Engineer: The target is an NAD(P)-binding domain-containing protein from Bacillota: MNKVGFIGLGIMGRPMVNNLLKNKFEVYINDINEQAVKEAVKNGGIEVSISDMAQKVDVIITMLPAAQHVYSVLRGEQGVFENAHEGLILADMSSIGPVDAKKIAEEAKKYSVYTLDAPVSGGEPGAINGTLSIMVGGEQKILDEVMPIFKS

The starting design is a 64-residue minibinder: SSYYYEGAKAIVYLDENFDVISIEIVAEDENGNPLLTKEQEEELKEIQREEARISKRESLEEAQ

Predicted structure:
């Protein structure tokens, strides 16, 4: 898998996208912050809508402030779930609670989307320097497929 | 003594009960050379197991 979607270009997301680009992944990006998008494009990211991302990529990473932001990008006519191709993997790296992580996993099943819950610690310095701790929940088979991306 | 392992990444896989199934340590320089000995890697894994135990206890208390 080589095509990675990344939604959320905040303090944690921007350095993570840069690391993926450095490791030769084809990175598709989306964020409401136009300046963050421009910087990511300058570094080699490909700006797309969420709906196009869900059709084009092998895995979508979400790195957003809270569960409500994650729901807003996943749900609806222009969201990830209604536009996903079969077998899309969603790896939510936002720091949401276990109740919301379960809810997302249940909703994803209805659309044939596989999920991982993978919150990170280490802050912006860790994301920049690659000193992160990623706590992964989900199916072993799906983790095995996403592992090269987490290793980046 | 404690080691400070800048540049290391830990991928901690948890089961449904937040118990650790496995830990993968990634610690290489820009040329792919290992940054850690096997002993240092195992020490970092133990640190990550302890952090997971603390996080599990805190998560269960919040879910009360």
């Amino acid at each position: 898998m080589n095509k990675v979607g990344f939604i959320g270009l905040g303090i944690m997301g921007r350095p993570m996208v840069n690391n993926l680009l450095k490791n030769k992944f084809e990175v598709y990006i989306n964020d409401i912050n136009e300046q963050a998008v421009k910087e990511a494009v300058k570094n080699g990211g490909i700006e797309v809508s969420i709906s196009d991302m869900a059709q084009k990529v092998d895995v979508i990473i979400t790195m957003l402030p809270a569960a409500q932001h994650v729901y807003s990008v996943l749900r609806g006519e222009q969201g990830v779930f209604e536009n996903a191709h079969e077998g899309l993997i969603l790896a939510d790296m936002s720091s949401i609670g276990p109740v919301d992580a379960k809810k997302i996993a249940e909703e994803a099943k209805k659309y044939s989307v596989y999920t991982l819950d993978a919150p990170v610690s280490g802050g912006e310095p860790g994301a920049i320097n690659g000193t992160l701790s990623i706590m992964v929940g989900g199916e072993q088979k799906i983790l095995d497929e996403v592992m090269p991306i987490f290793k980046s | 003594s404690s080691y400070y392992y800048e540049g290391a990444k830990a991928i901690v896989y948890l089961d449904e009960n937040f118990d650790v199934i496995s830990i993968e340590i990634v610690a290489e320089d820009e040329n792919g050379n290992p940054l850690l000995t096997k002993e240092q890697e195992e020490e970092l894994k133990e640190i990550q197991r302890e952090e997971a135990r603390i996080s599990k206890r805190e998560s269960l208390e919040e879910a009360q």

How does it sit?

Analyst: Every structure and binding effect here is predicted, not measured. The binder's first strand pairs with the target strand running from Leu132 to Val136, through backbone hydrogen bonds from binder Ala10, Val12 and Leu14. Binder Lys9, Ile11 and Tyr13 reach toward the target's C-terminal stretch. On the second strand, Glu24 forms a salt bridge with target Lys151, and Val26 rests against that lysine. From the binder's helix, Gln48 hydrogen-bonds to target Ser133.

Engineer: The first step is A52V. Binder Ala52, on the helix, only grazes target Met135. Does the edit impair predicted binding?

Analyst: No, it improves it. Val52 settles against Met135, probably because its branched nonpolar side chain spans a gap that alanine leaves open. A52V joins the parent sequence.

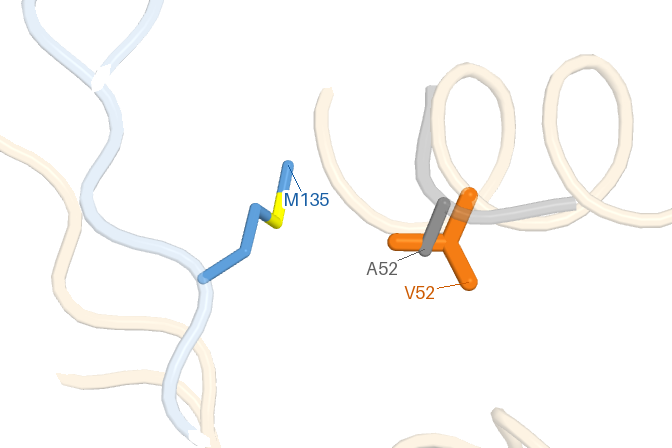
A52V beside target Met135, with the old side chain gray, the new one orange and target residues blue. In every panel, a dashed line is a polar contact in that particular model; the discussion ignores those that don't recur across predictions.

Engineer: Next come Y4F and L14Y together. Binder Tyr4, in a loop, brushes target Asn129, and Leu14 pairs its backbone with target Val136. Is this variant a predicted improvement on the parent sequence?

Analyst: No, a large step backward, so both edits are dropped. Phe4 has no lasting target contact, while Tyr14 keeps the backbone bond and leans on Met135 and Val136. The lost hydroxyl or the added bulk might be responsible, but the contacts don't say which.

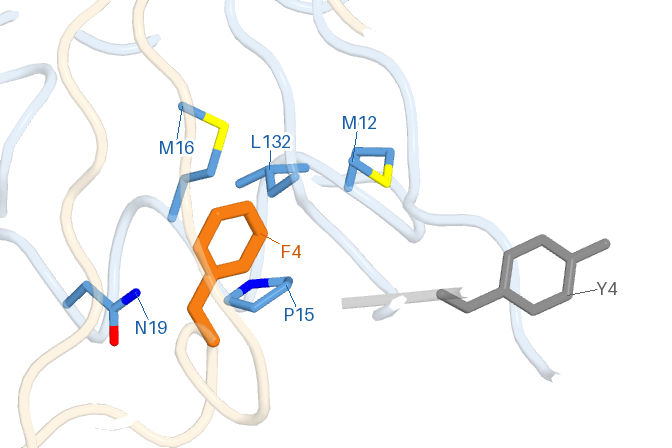
Y4F near target Met12, Pro15, Met16, Asn19 and Leu132, with the old binder laid onto the new pose.

Engineer: What happens to binding with S55Y and S59R? Neither serine, both on the binder's helix, touches the target consistently.

Analyst: It is predicted to go up. Tyr55 lies against target Pro119 and Met135, Arg59 meets target Pro98, and binder Leu14 now contacts Met135 too. The longer side chains likely cover nonpolar surface beyond serine's reach. The pair shares the credit, and both are carried forward.

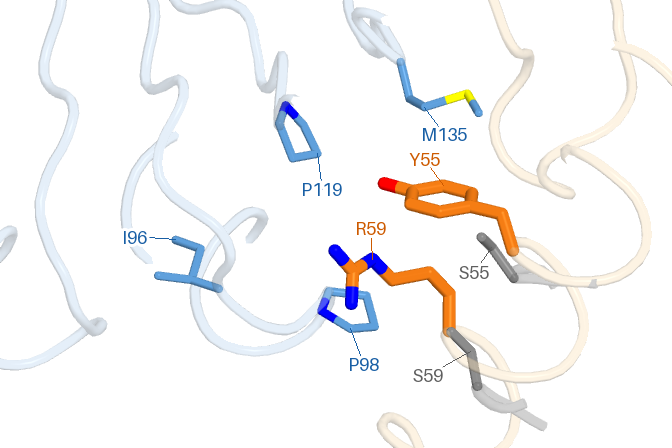
S55Y and S59R near target Ile96, Pro98, Pro119 and Met135, with the old binder laid onto the new pose.

Engineer: Binder Lys9 hydrogen-bonds to the backbone of target Phe150 and Ser152. Does the K9M variant hold the target more tightly?

Analyst: Seemingly not; its predicted grip loosens sharply, and the binder can no longer be placed reliably. Methionine is similar in length but lacks the charged amino group, which probably anchors lysine to backbone oxygens at the end of the target helix. Lys9 stays.

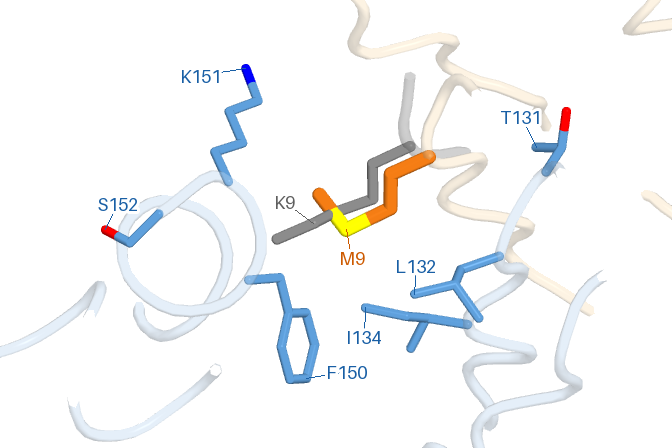
K9M among target Leu132, Ile134, Phe150, Lys151 and Ser152.

Engineer: Binder Ile11 nestles against target Met147, Phe150 and Lys151. Does I11Y impair binding?

Analyst: Yes, predicted binding is badly impaired, with no dependable bound arrangement. My inference is that this largely nonpolar patch suits a compact hydrocarbon side chain, and that tyrosine is too long and too polar at its tip. The edit is discarded.

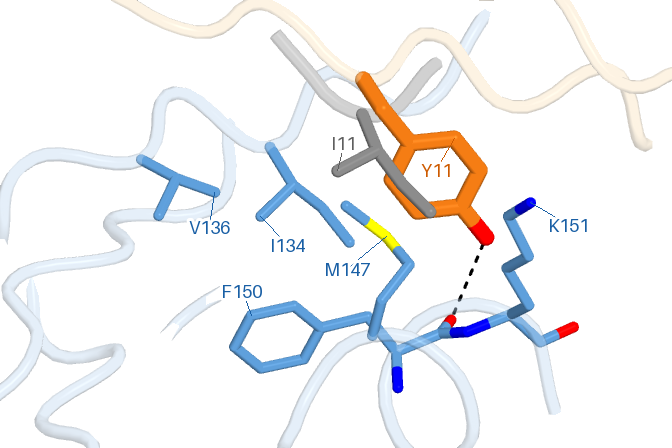
I11Y facing target Ile134, Val136, Met147, Phe150 and Lys151.

Engineer: Binder Ala10 makes backbone hydrogen bonds with target Leu132 and Ile134. Is A10M expected to improve on the parent sequence?

Analyst: No, it is a major predicted setback. Met10 keeps those bonds, and binder Lys9 even adds contact with target Lys151, so the contacts don't explain the loss. A long side chain may be hard to accommodate beside the paired strands. Ala10 remains.

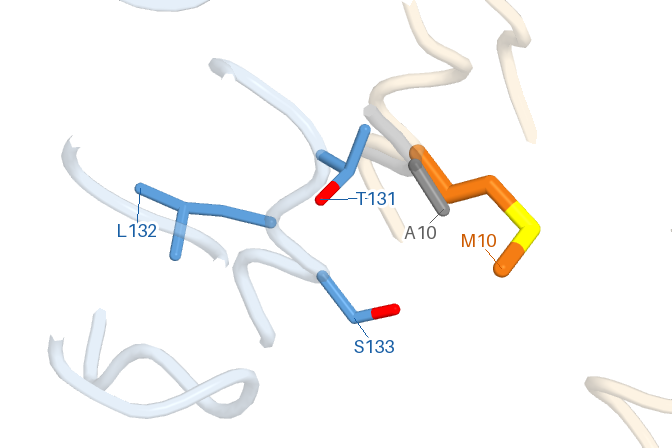
A10M alongside target Thr131, Leu132 and Ser133.

Engineer: Binder Tyr5, in the loop before the first strand, lightly touches target Gly130 and Thr131. What happens to binding with Y5G?

Analyst: The prediction is that it rises. Gly5 makes a backbone hydrogen bond to Thr131, although binder Leu44 loses its close fit against that residue. Shedding the ring and gaining glycine's flexibility may let the two loops approach each other. Y5G enters the parent sequence.

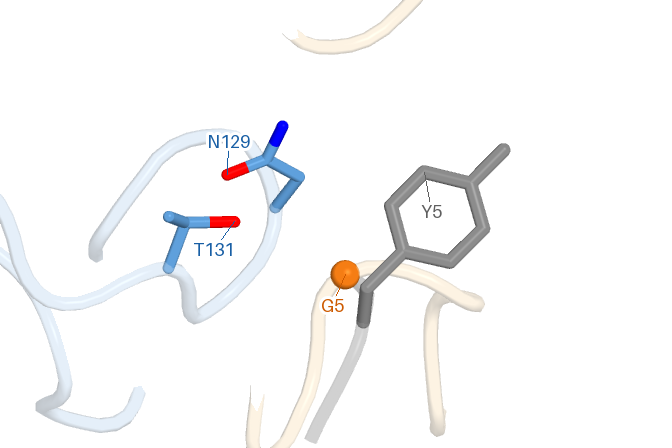
Y5G next to target Asn129 and Thr131.

Engineer: Now K9F comes with I47V. Binder Lys9 rests on target Ile134 besides bonding to the Phe150 and Ser152 backbone, and Ile47, on the helix, lies against target Asn129. Does this variant hold on more tightly?

Analyst: Apparently not; the modelled grip is far weaker and the binder's position is uncertain. Like methionine, phenylalanine cannot supply lysine's side-chain hydrogen bonds, which makes K9F the likelier cause, though this step cannot separate it from I47V. Neither is kept.

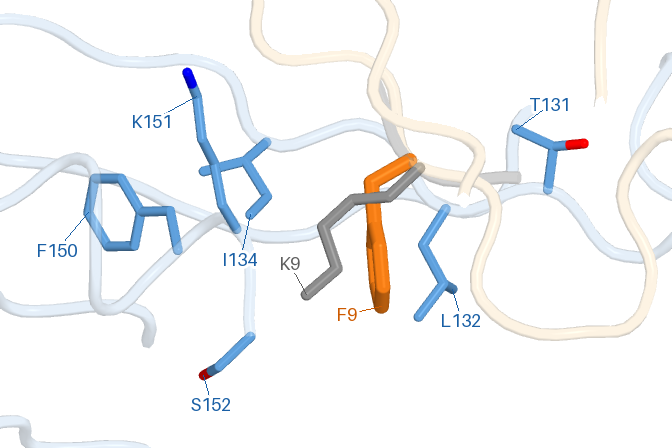
K9F among target Leu132, Ile134, Phe150, Lys151 and Ser152.

Engineer: Glu51, on the binder's helix, makes only glancing contact with target Ile128. Does E51R impair binding?

Analyst: No; predicted binding is left intact. Arg51 hydrogen-bonds to target Ser133 and the backbone of Asn129 and Thr131, and binder Tyr55 shows renewed contact with target Pro119. Those bonds may only repay the cost of displacing water and immobilizing a long side chain. With no clear gain, Glu51 stays.

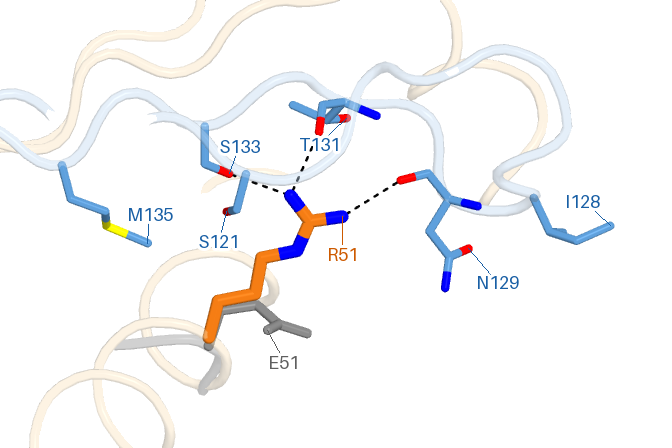
E51R near target Ile128, Asn129, Thr131, Ser133 and Met135.

Engineer: Leu44, also on the binder's helix, now just skims target Thr131. Is L44E a predicted improvement on the parent sequence?

Analyst: No, a step backward. Glu44 finds no stable partner. Binder Gly5 and Ala8 lose their backbone bonds to target Thr131 and Leu132, and binder Glu62 leaves target Pro98. Binder Lys9 and Ala10 pick up contacts, evidently without making up the difference. A charge here may unsettle the neighboring backbone pairing, so leucine is retained.

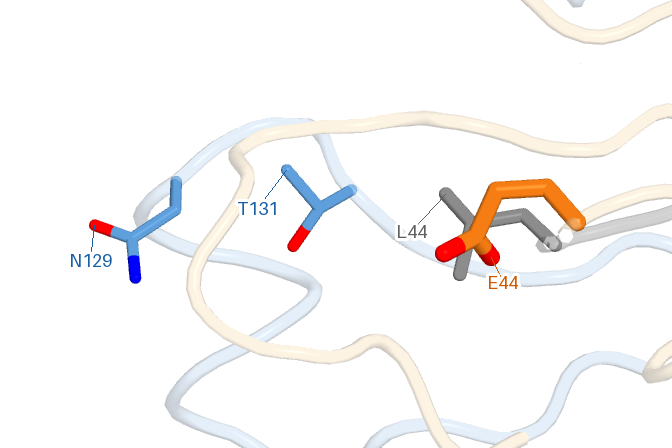
L44E beside target Asn129 and Thr131.

Engineer: Binder Val52 sits against target Met135. What happens to binding with V52A, which restores the starting residue?

Analyst: It likely stays put, going by the prediction. Ala52 has no persistent target contact, and binder Arg59 and Glu62 lose touch with target Pro98. Valine helps in the starting design, but perhaps matters less now that binder Tyr55 and Leu14 also cover Met135. The parent sequence keeps Val52.

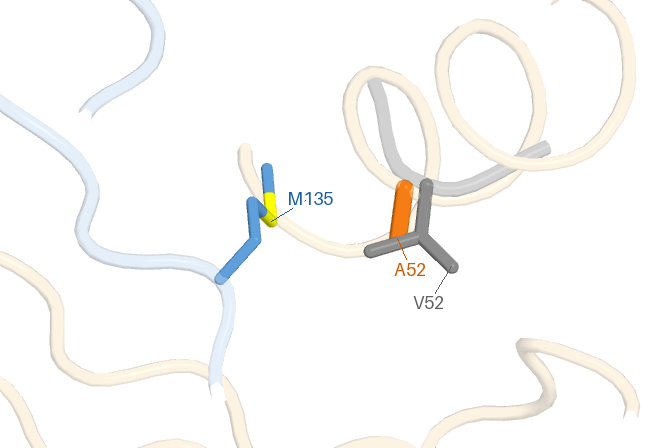
V52A opposite target Met135.

Engineer: Binder Arg59 lies against target Pro98. Does the R59W variant hold the target more tightly?

Analyst: Seemingly not; its computed grip loosens greatly. Trp59 contacts target Gly97 as well as Pro98, and binder Tyr4 meets target Met12, but binder Gly5 loses its bond to target Thr131. Changes that far from the edit suggest that the rigid ring shifts the binder, where flexible arginine can adapt. Arg59 stays.

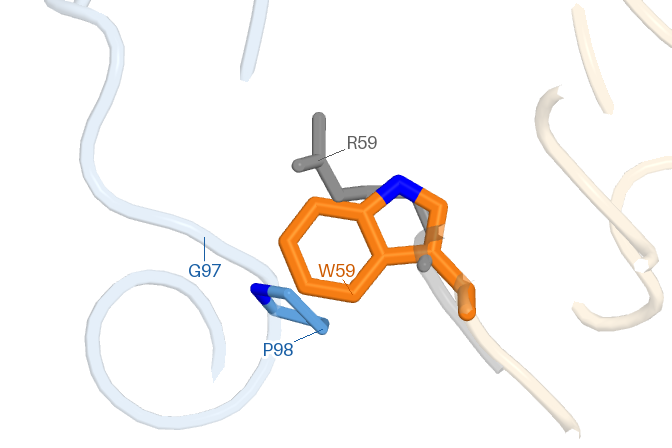
R59W by target Gly97 and Pro98.

Engineer: Binder Ile47 leans on target Asn129. Does I47T impair binding?

Analyst: No; the predicted binding is essentially unchanged. Thr47 only brushes Asn129, while binder Leu44 closes back in on target Thr131. Either that compensates, or the isoleucine's contact with a polar loop is worth little. The edit is not adopted.

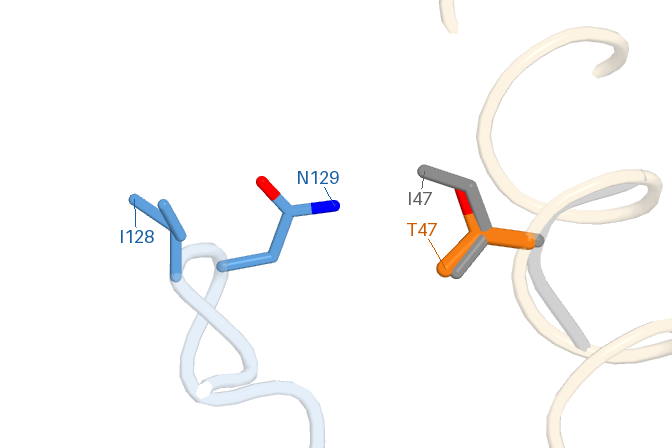
I47T near target Ile128 and Asn129.

Engineer: Binder Gln48 hydrogen-bonds to target Ser133. Is Q48H predicted to improve on the parent sequence?

Analyst: No, it falls behind. His48 rests against target Thr131 instead of bonding to Ser133, and binder Gly5 and Ala8 lose their backbone bonds to Thr131 and Leu132. The ring probably cannot match the reach of glutamine's amide and may crowd the target loop. Gln48 remains.

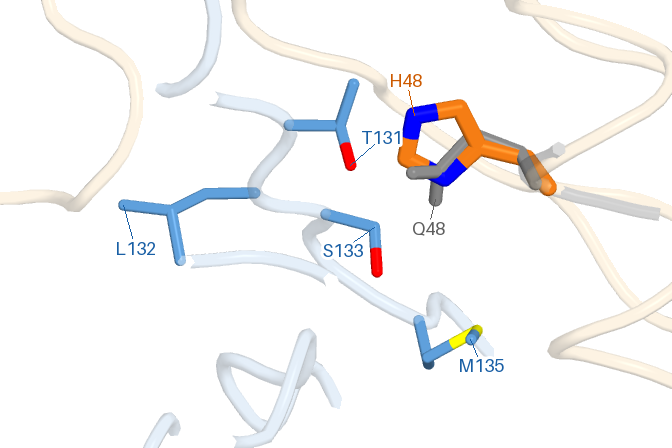
Q48H near target Thr131, Leu132, Ser133 and Met135.

Engineer: This step combines I11E and L44M. Binder Ile11 fits against target Met147, Phe150 and Lys151, while Leu44 grazes target Thr131. What happens to binding?

Analyst: It is predicted to drop steeply, and no trustworthy placement emerges. Putting a charge into the nonpolar patch is a plausible cause, consistent with tyrosine's poor showing there, but L44M could contribute. Both edits are set aside.

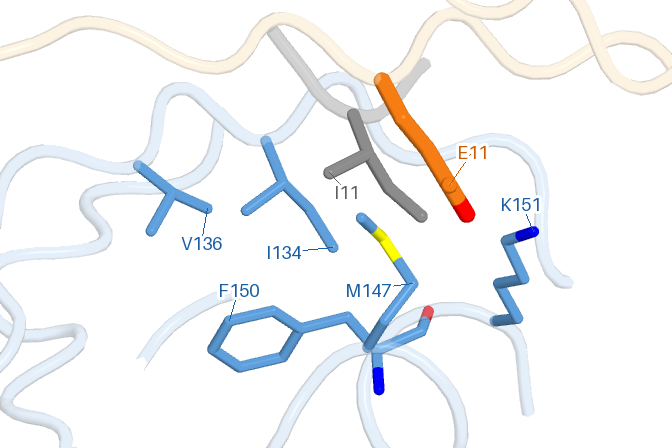
I11E facing target Ile134, Val136, Met147, Phe150 and Lys151.

Engineer: Binder Tyr13 lies against target Val136, Gly138, Gln140 and Leu143, and hydrogen-bonds to the backbone of Gly138 and Gln140. Does the Y13H variant hold on more tightly?

Analyst: Seemingly not; its predicted grip stays similar. His13 keeps the Gly138 bond, hydrogen-bonds to Gln140, and still rests on Gln140 and Leu143, though not Val136. Elsewhere, binder Tyr3 meets target Gly130 and Ala10 meets Ser133. A smaller polar ring apparently does much the same job. Tyr13 stays.

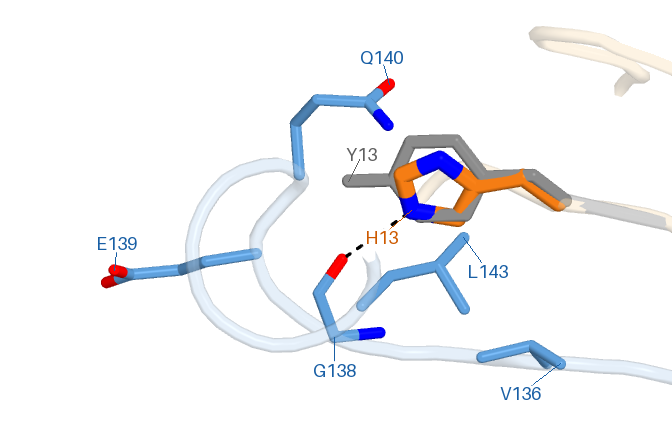
Y13H among target Val136, Gly138, Glu139, Gln140 and Leu143.

Engineer: Which design comes out best overall?

Analyst: The one carrying Y5G, A52V, S55Y and S59R, which has a confidently modelled interface and is predicted to bind far better than the start: SSYYGEGAKAIVYLDENFDVISIEIVAEDENGNPLLTKEQEEELKEIQREEVRIYKRERLEEAQ

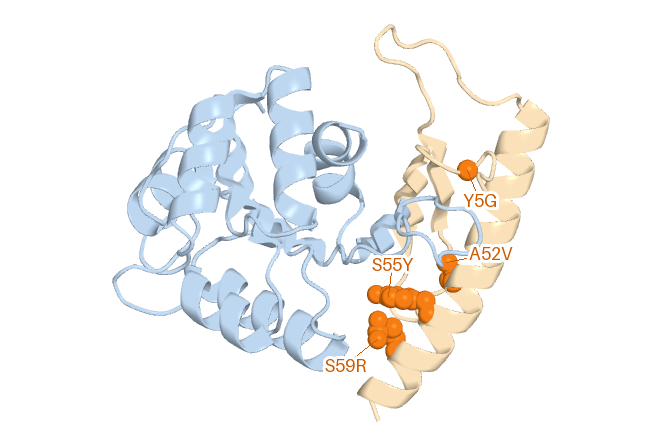
The whole final complex, with the target pale blue, the binder pale orange and the side chains that differ from the start as orange spheres.

Engineer: So what does this target want from a binder?

Analyst: The predictions favor a strand paired with target Leu132 through Val136, preceded by a glycine at binder position 5 that bonds to the target loop. Along that strand, they favor lysine at 9 for the backbone of target Phe150 and Ser152, a small residue at 10, and a compact hydrophobic one at 11 against target Met147 and Phe150. Position 13 accepts a hydrogen-bonding ring, either tyrosine or histidine.

On the binder's helix, they favor glutamine at 48 for target Ser133, nonpolar coverage of target Met135 from 52 and 55, and a long, flexible side chain at 59 near target Pro98. Positions 47 and 51 look more tolerant.

They argue against removing the amino group at 9, adding bulk at 10 or 11, and using glutamate at 44, histidine at 48 or tryptophan at 59. Extra contacts alone are a poor guide, especially when the backbone bonds to target Thr131 and Leu132 are lost in exchange.